# Reshaping a nanobody against a Dyella antitoxin-domain protein

The target is the antitoxin Xre/MbcA/ParS-like toxin-binding domain-containing protein from Dyella, or possibly one domain of it.

Target sequence: MSNSLLLRILALAERIEPDREAIWEWFFRTPISPYGRTAYELGQDGEGDAVIAFLERAIEASNTSHLDVIPAQAGIL

Starting nanobody: QLQLVESGGGLVQAGGSMRLSCAASRNVIIVLMGWHRQAPGKQRELVAKIKRGETNYADSVKGRFTISRDNTKNTVYLQMNSLKVEDTAVYYCAALTLGDPDPYWGQGTQVTVSS

The site is mostly helical, with hydrophobic target residues I16, W26, F54 and L55, a loop carrying S33, and a polar stretch from S62 to S65. The binder's CDR3 meets the hydrophobic group and the loop, while CDR1 and CDR2 reach target residues including E17, P18 and S62. Numbering is sequential along each chain and follows no antibody scheme.

All structures and binding outcomes here are computed, with none measured experimentally. Each candidate is built on, and compared with, the best design so far, called the working design.

## 1. L96->S

The predicted grip of the L96->S variant loosens. Binder L96, in CDR3, only grazes target A61, yet with serine no reliable complex emerges. Hydrophobic bulk here may support the loop itself. Leucine stays.

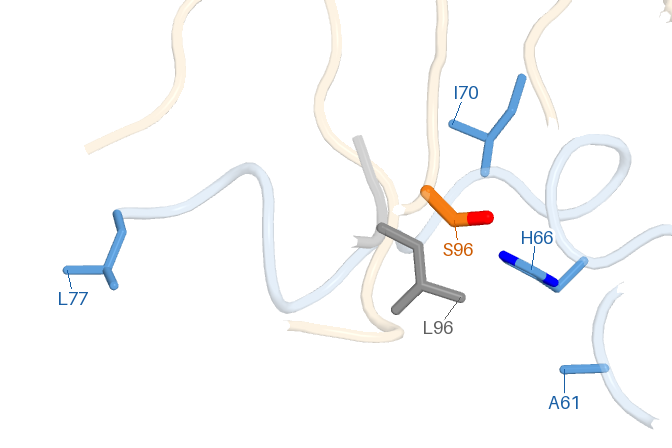
Binder L96->S near target A61, H66, I70 and L77, with the old side chain gray, the new one orange and target residues blue. Only one of the repeated predictions is pictured each time, with dashes for its possible hydrogen bonds; only those that persist from model to model count as bonds in the text.

## 2. K51->Q

Relative to the working design, K51->Q is predicted to bind far worse. Binder K51, in CDR2, lies against target S62 and hydrogen-bonds to its backbone. Glutamine can also donate hydrogen bonds, but it is shorter and uncharged, and the binder's placement becomes uncertain. Lysine stays.

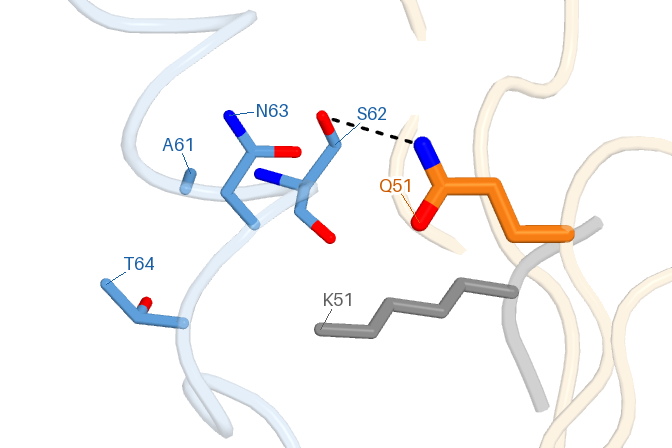
Binder K51->Q beside target A61, S62, N63 and T64.

## 3. L98->W

L98->W is expected to lower affinity sharply. Binder L98, in CDR3, nestles among target I16, W26, F54 and L55, with its backbone hydrogen-bonded to W26. Tryptophan yields no dependable binding geometry, perhaps because its rigid rings are too large for this pocket, and it is discarded.

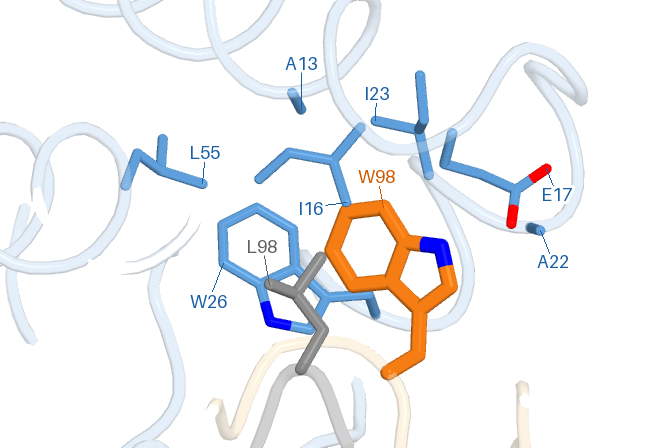
Binder L98->W among target residues including I16, W26 and L55.

## 4. K51->L

Variant K51->L is computed to be strongly affinity-lowering. Leucine's side chain cannot reproduce lysine's hydrogen bond to target S62, and no trustworthy complex results. Since glutamine also fares badly, a donor's geometry probably matters as well as its presence. Lysine again stays.

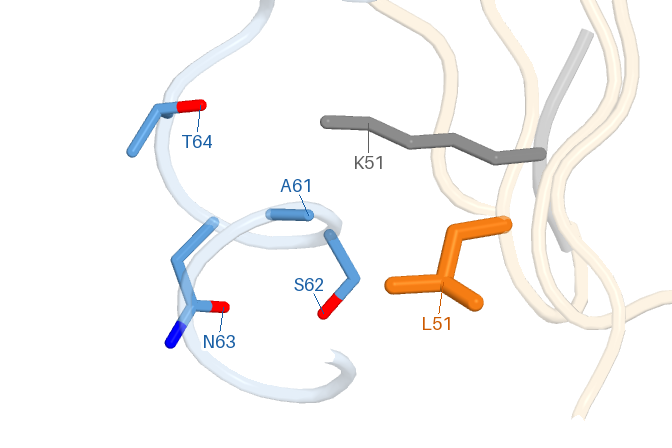
Binder K51->L beside target A61, S62, N63 and T64.

## 5. L32->P and G99->L

It would seem that L32->P with G99->L leaves predicted affinity much lower. Binder L32, in CDR1, has no lasting target contact, while G99, in CDR3, bonds backbone to backbone with target S33. The variant cannot be placed reliably and is dropped. Proline might distort CDR1, but neither replacement is tested alone.

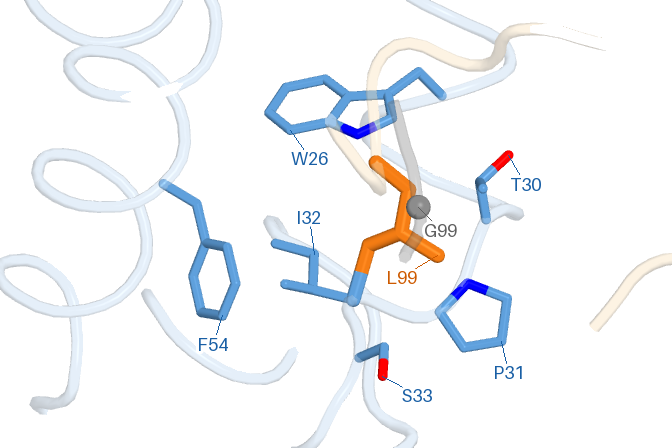
Binder G99->L near target W26, F54 and the T30 to S33 loop.

## 6. M33->A

The modelled grip of the M33->A variant tightens. Binder M33, in CDR1, makes no consistent target contact, and alanine merely brushes target L67. These contacts hardly explain the gain, though a smaller side chain may let its neighbours settle. A33 joins the working design.

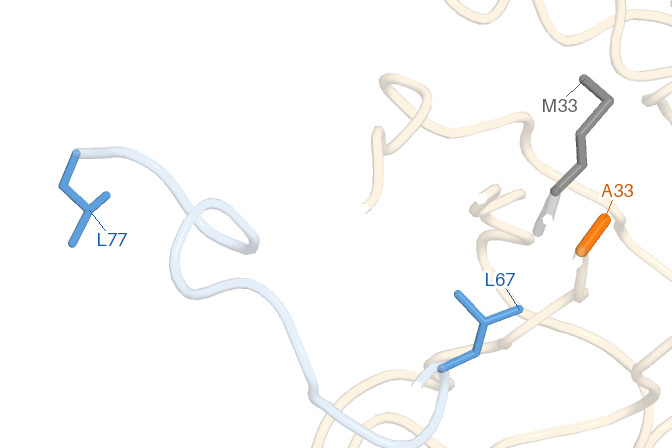
Binder M33->A with target L67 and L77.

## 7. P103->T

Compared with the working design, P103->T is predicted to bind far worse. Binder P103 only skims target L67, yet threonine leaves the docking uncertain. Proline restricts the backbone, so it may hold CDR3 in shape. It stays.

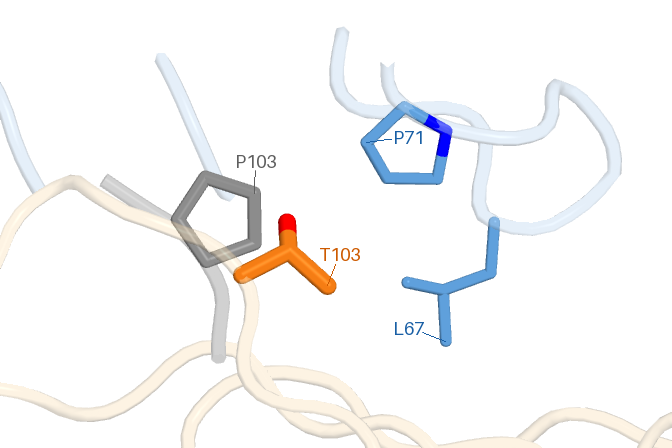
Binder P103->T near target L67 and P71.

## 8. L96->I and G99->E

Together, L96->I and G99->E are expected to raise affinity. Binder I96 rests against target A61 and L67, which leucine only grazes. Binder E99 keeps the backbone bond to target S33 and adds contact with T30, while binder I29 gains target A22. Closer packing plausibly helps, though neither replacement can take sole credit. Both are carried forward.

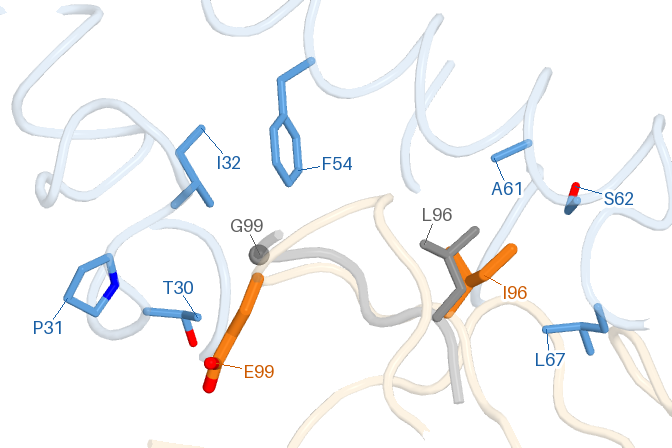
Binder G99->E and L96->I with target residues including T30, A61 and L67.

## 9. K51->N and Y104->I

The variant with K51->N and Y104->I is computed to be roughly affinity-preserving. Binder K51 at this stage touches target S62 and hydrogen-bonds to N63; asparagine bonds to the S62 backbone and touches S62 and T64. In CDR3, isoleucine loses tyrosine's contact with target L77.

The binder also shifts. Its H36 lets go of target L67, while its K49 trades a hydrogen bond to target S65 for one to the L67 backbone and meets T64. Gains may offset losses, and neither replacement is kept.

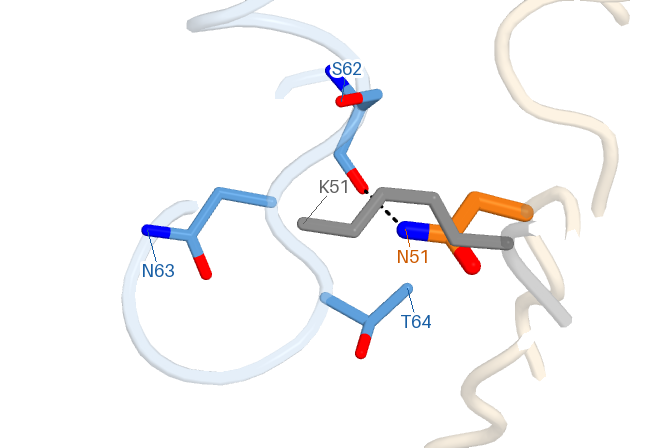
Binder K51->N beside target S62, N63 and T64.

## 10. P101->L

P101->L appears to leave predicted affinity higher. Binder P101, in CDR3, lies against target F54 and R57; leucine keeps both and reaches A58, probably covering the helix more fully. Binder R52 also moves its hydrogen bond from the backbone of target R15 to that of E14, and contacts P18. L101 is adopted.

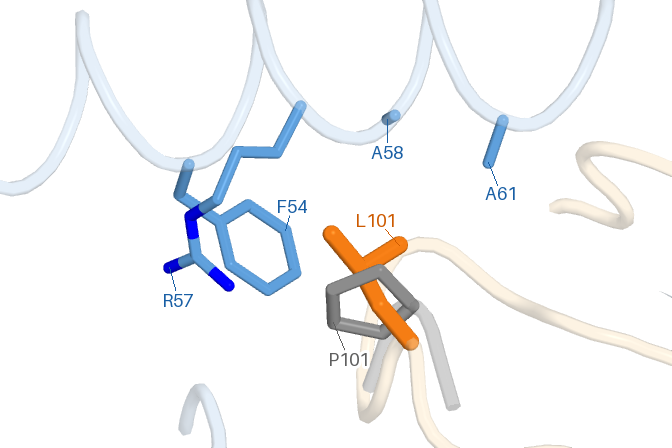
Binder P101->L with target F54, R57, A58 and A61.

## 11. I96->V

The predicted grip of the I96->V variant neither tightens nor loosens appreciably. Binder I96 now leans on target H66, as does valine, so either branched hydrophobic residue seems adequate. A new salt bridge from binder K49 to target D68 brings no clear net gain. Isoleucine stays.

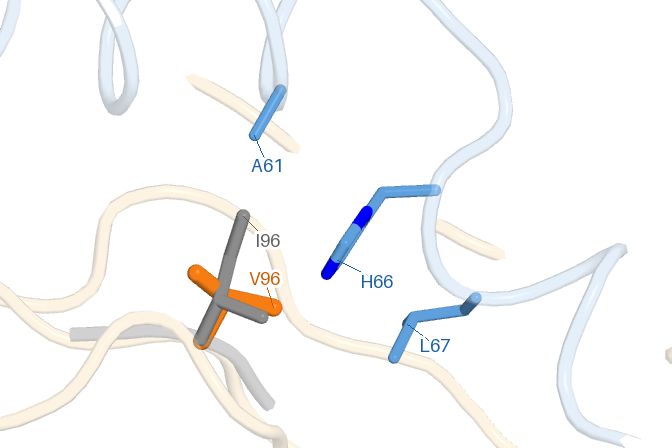
Binder I96->V near target A61, H66 and L67.

## 12. L101->W

Against the working design, L101->W is predicted to bind far worse. Tryptophan retains target R57 but loses leucine's contacts with F54 and A58. The larger side chain presumably cannot lie as snugly along the helix, and leucine stays.

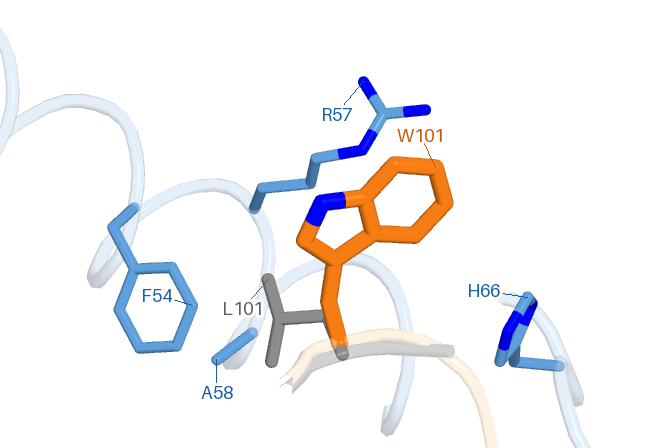
Binder L101->W with target F54, R57, A58 and H66.

## 13. L98->W

L98->W, now in the updated binder, is again expected to lower affinity sharply. Tryptophan keeps target W26 and L55 and adds A13, I16 and E17, but loses F54. Binder V31 loses target I16, although binder K49 gains a salt bridge to target D68. The rings may displace useful packing despite touching more of the target. Leucine stays.

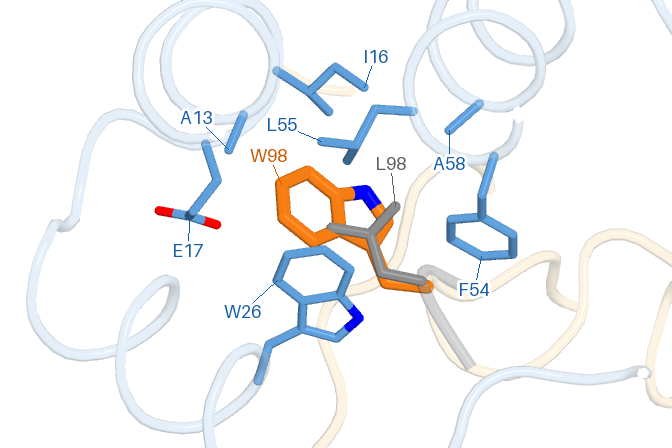
Binder L98->W among target residues including A13, I16, E17, W26 and F54.

## 14. I29->K and P103->L

The pair I29->K and P103->L is computed to be strongly affinity-lowering. In CDR1, lysine keeps target E17 and A22 and forms a salt bridge with E17, but loses isoleucine's contact with W26. Binder P103 now rests on target L67, whereas leucine only brushes H66 and L67.

Binder V31 and L98 also lose target A58 and F54 respectively, and binder R52 shifts toward target R15 and I16. Lost hydrophobic packing may outweigh the salt bridge, but either replacement could be responsible. Both are dropped.

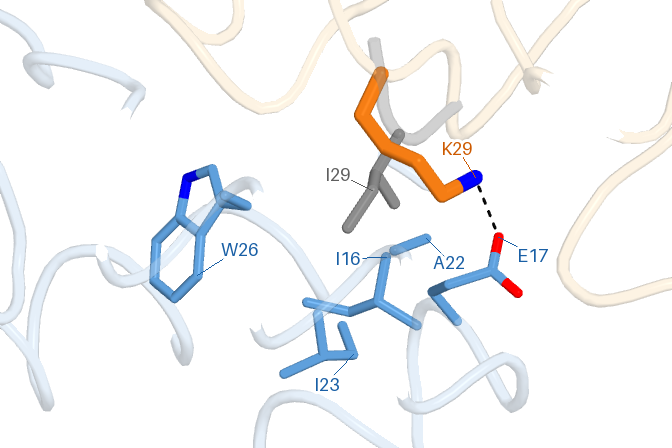
Binder I29->K near target I16, E17, A22, I23 and W26.

## 15. L98->G and E99->A

It would seem that L98->G with E99->A leaves predicted affinity lower. The backbone hydrogen bonds to target W26 and S33 survive, but packing against W26, F54, L55 and T30 disappears. Binder I29 and R52 also lose target A22 and E14 respectively. Backbone bonds apparently cannot make up for the missing side chains, and the pair is discarded.

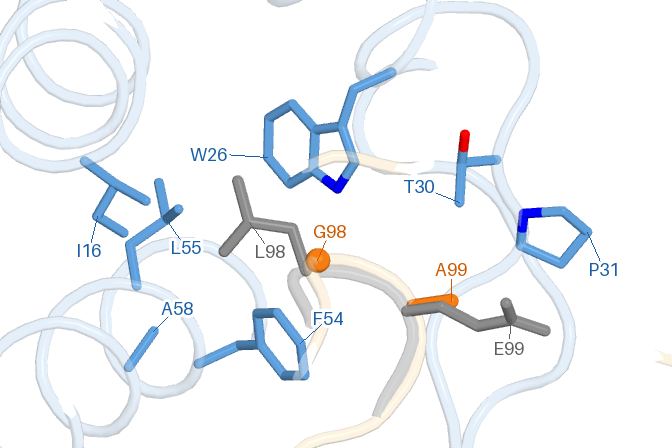
Binder L98->G and E99->A with target residues including W26, T30, F54 and L55.

## 16. E99->D

The modelled grip of the E99->D variant is about unchanged. Aspartate preserves both the contact with target T30 and the backbone bond to S33, suggesting that glutamate's extra length matters little. Glutamate stays.

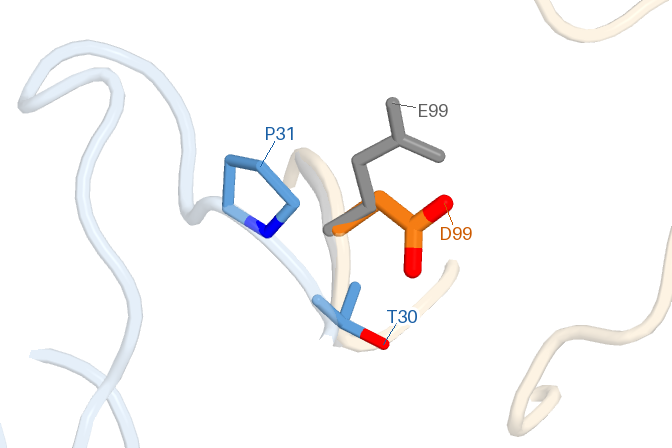
Binder E99->D beside target T30 and P31.

## The final design and what the target wants

The best design is candidate 10, carrying M33->A, L96->I, G99->E and P101->L. It is predicted to bind far better than the starting nanobody, with a confidently modelled interface.

Final sequence: QLQLVESGGGLVQAGGSMRLSCAASRNVIIVLAGWHRQAPGKQRELVAKIKRGETNYADSVKGRFTISRDNTKNTVYLQMNSLKVEDTAVYYCAAITLEDLDPYWGQGTQVTVSS

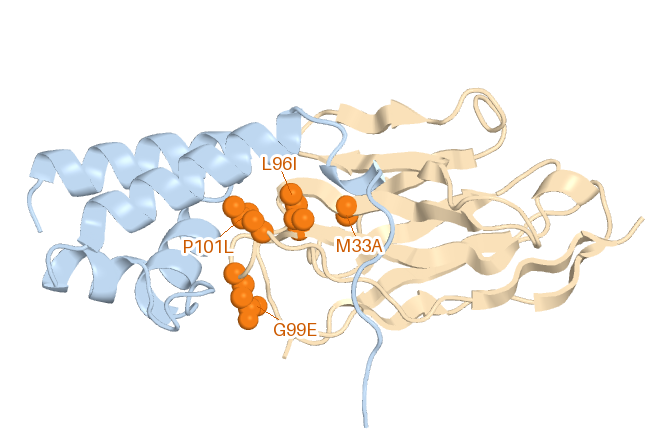
The whole final complex, with the target pale blue, the binder pale orange and side chains that differ from the start as orange spheres.

The predictions favor medium-sized aliphatic side chains in the binder's CDR3: L98 against target W26, F54 and L55, L101 against target F54, R57 and A58, and isoleucine or valine at 96 against target H66. Binder position 99 accepts glutamate or aspartate, touching target T30 while its backbone bonds to S33.

Around this core, they favor keeping binder I29 against target W26 and binder P103 against target L67, with a small alanine at binder position 33. Binder position 51 appears to need a well-placed hydrogen-bond donor near target S62: lysine, or perhaps asparagine, which is tried only in a pair.

In the binder, they disfavor tryptophan at 98 or 101, serine at 96, glutamine or leucine at 51, threonine at 103, and the pairs L32->P with G99->L, I29->K with P103->L, and L98->G with E99->A. On this target's hydrophobic surface, predicted binding seems to depend more on a side chain's fit than on added bulk.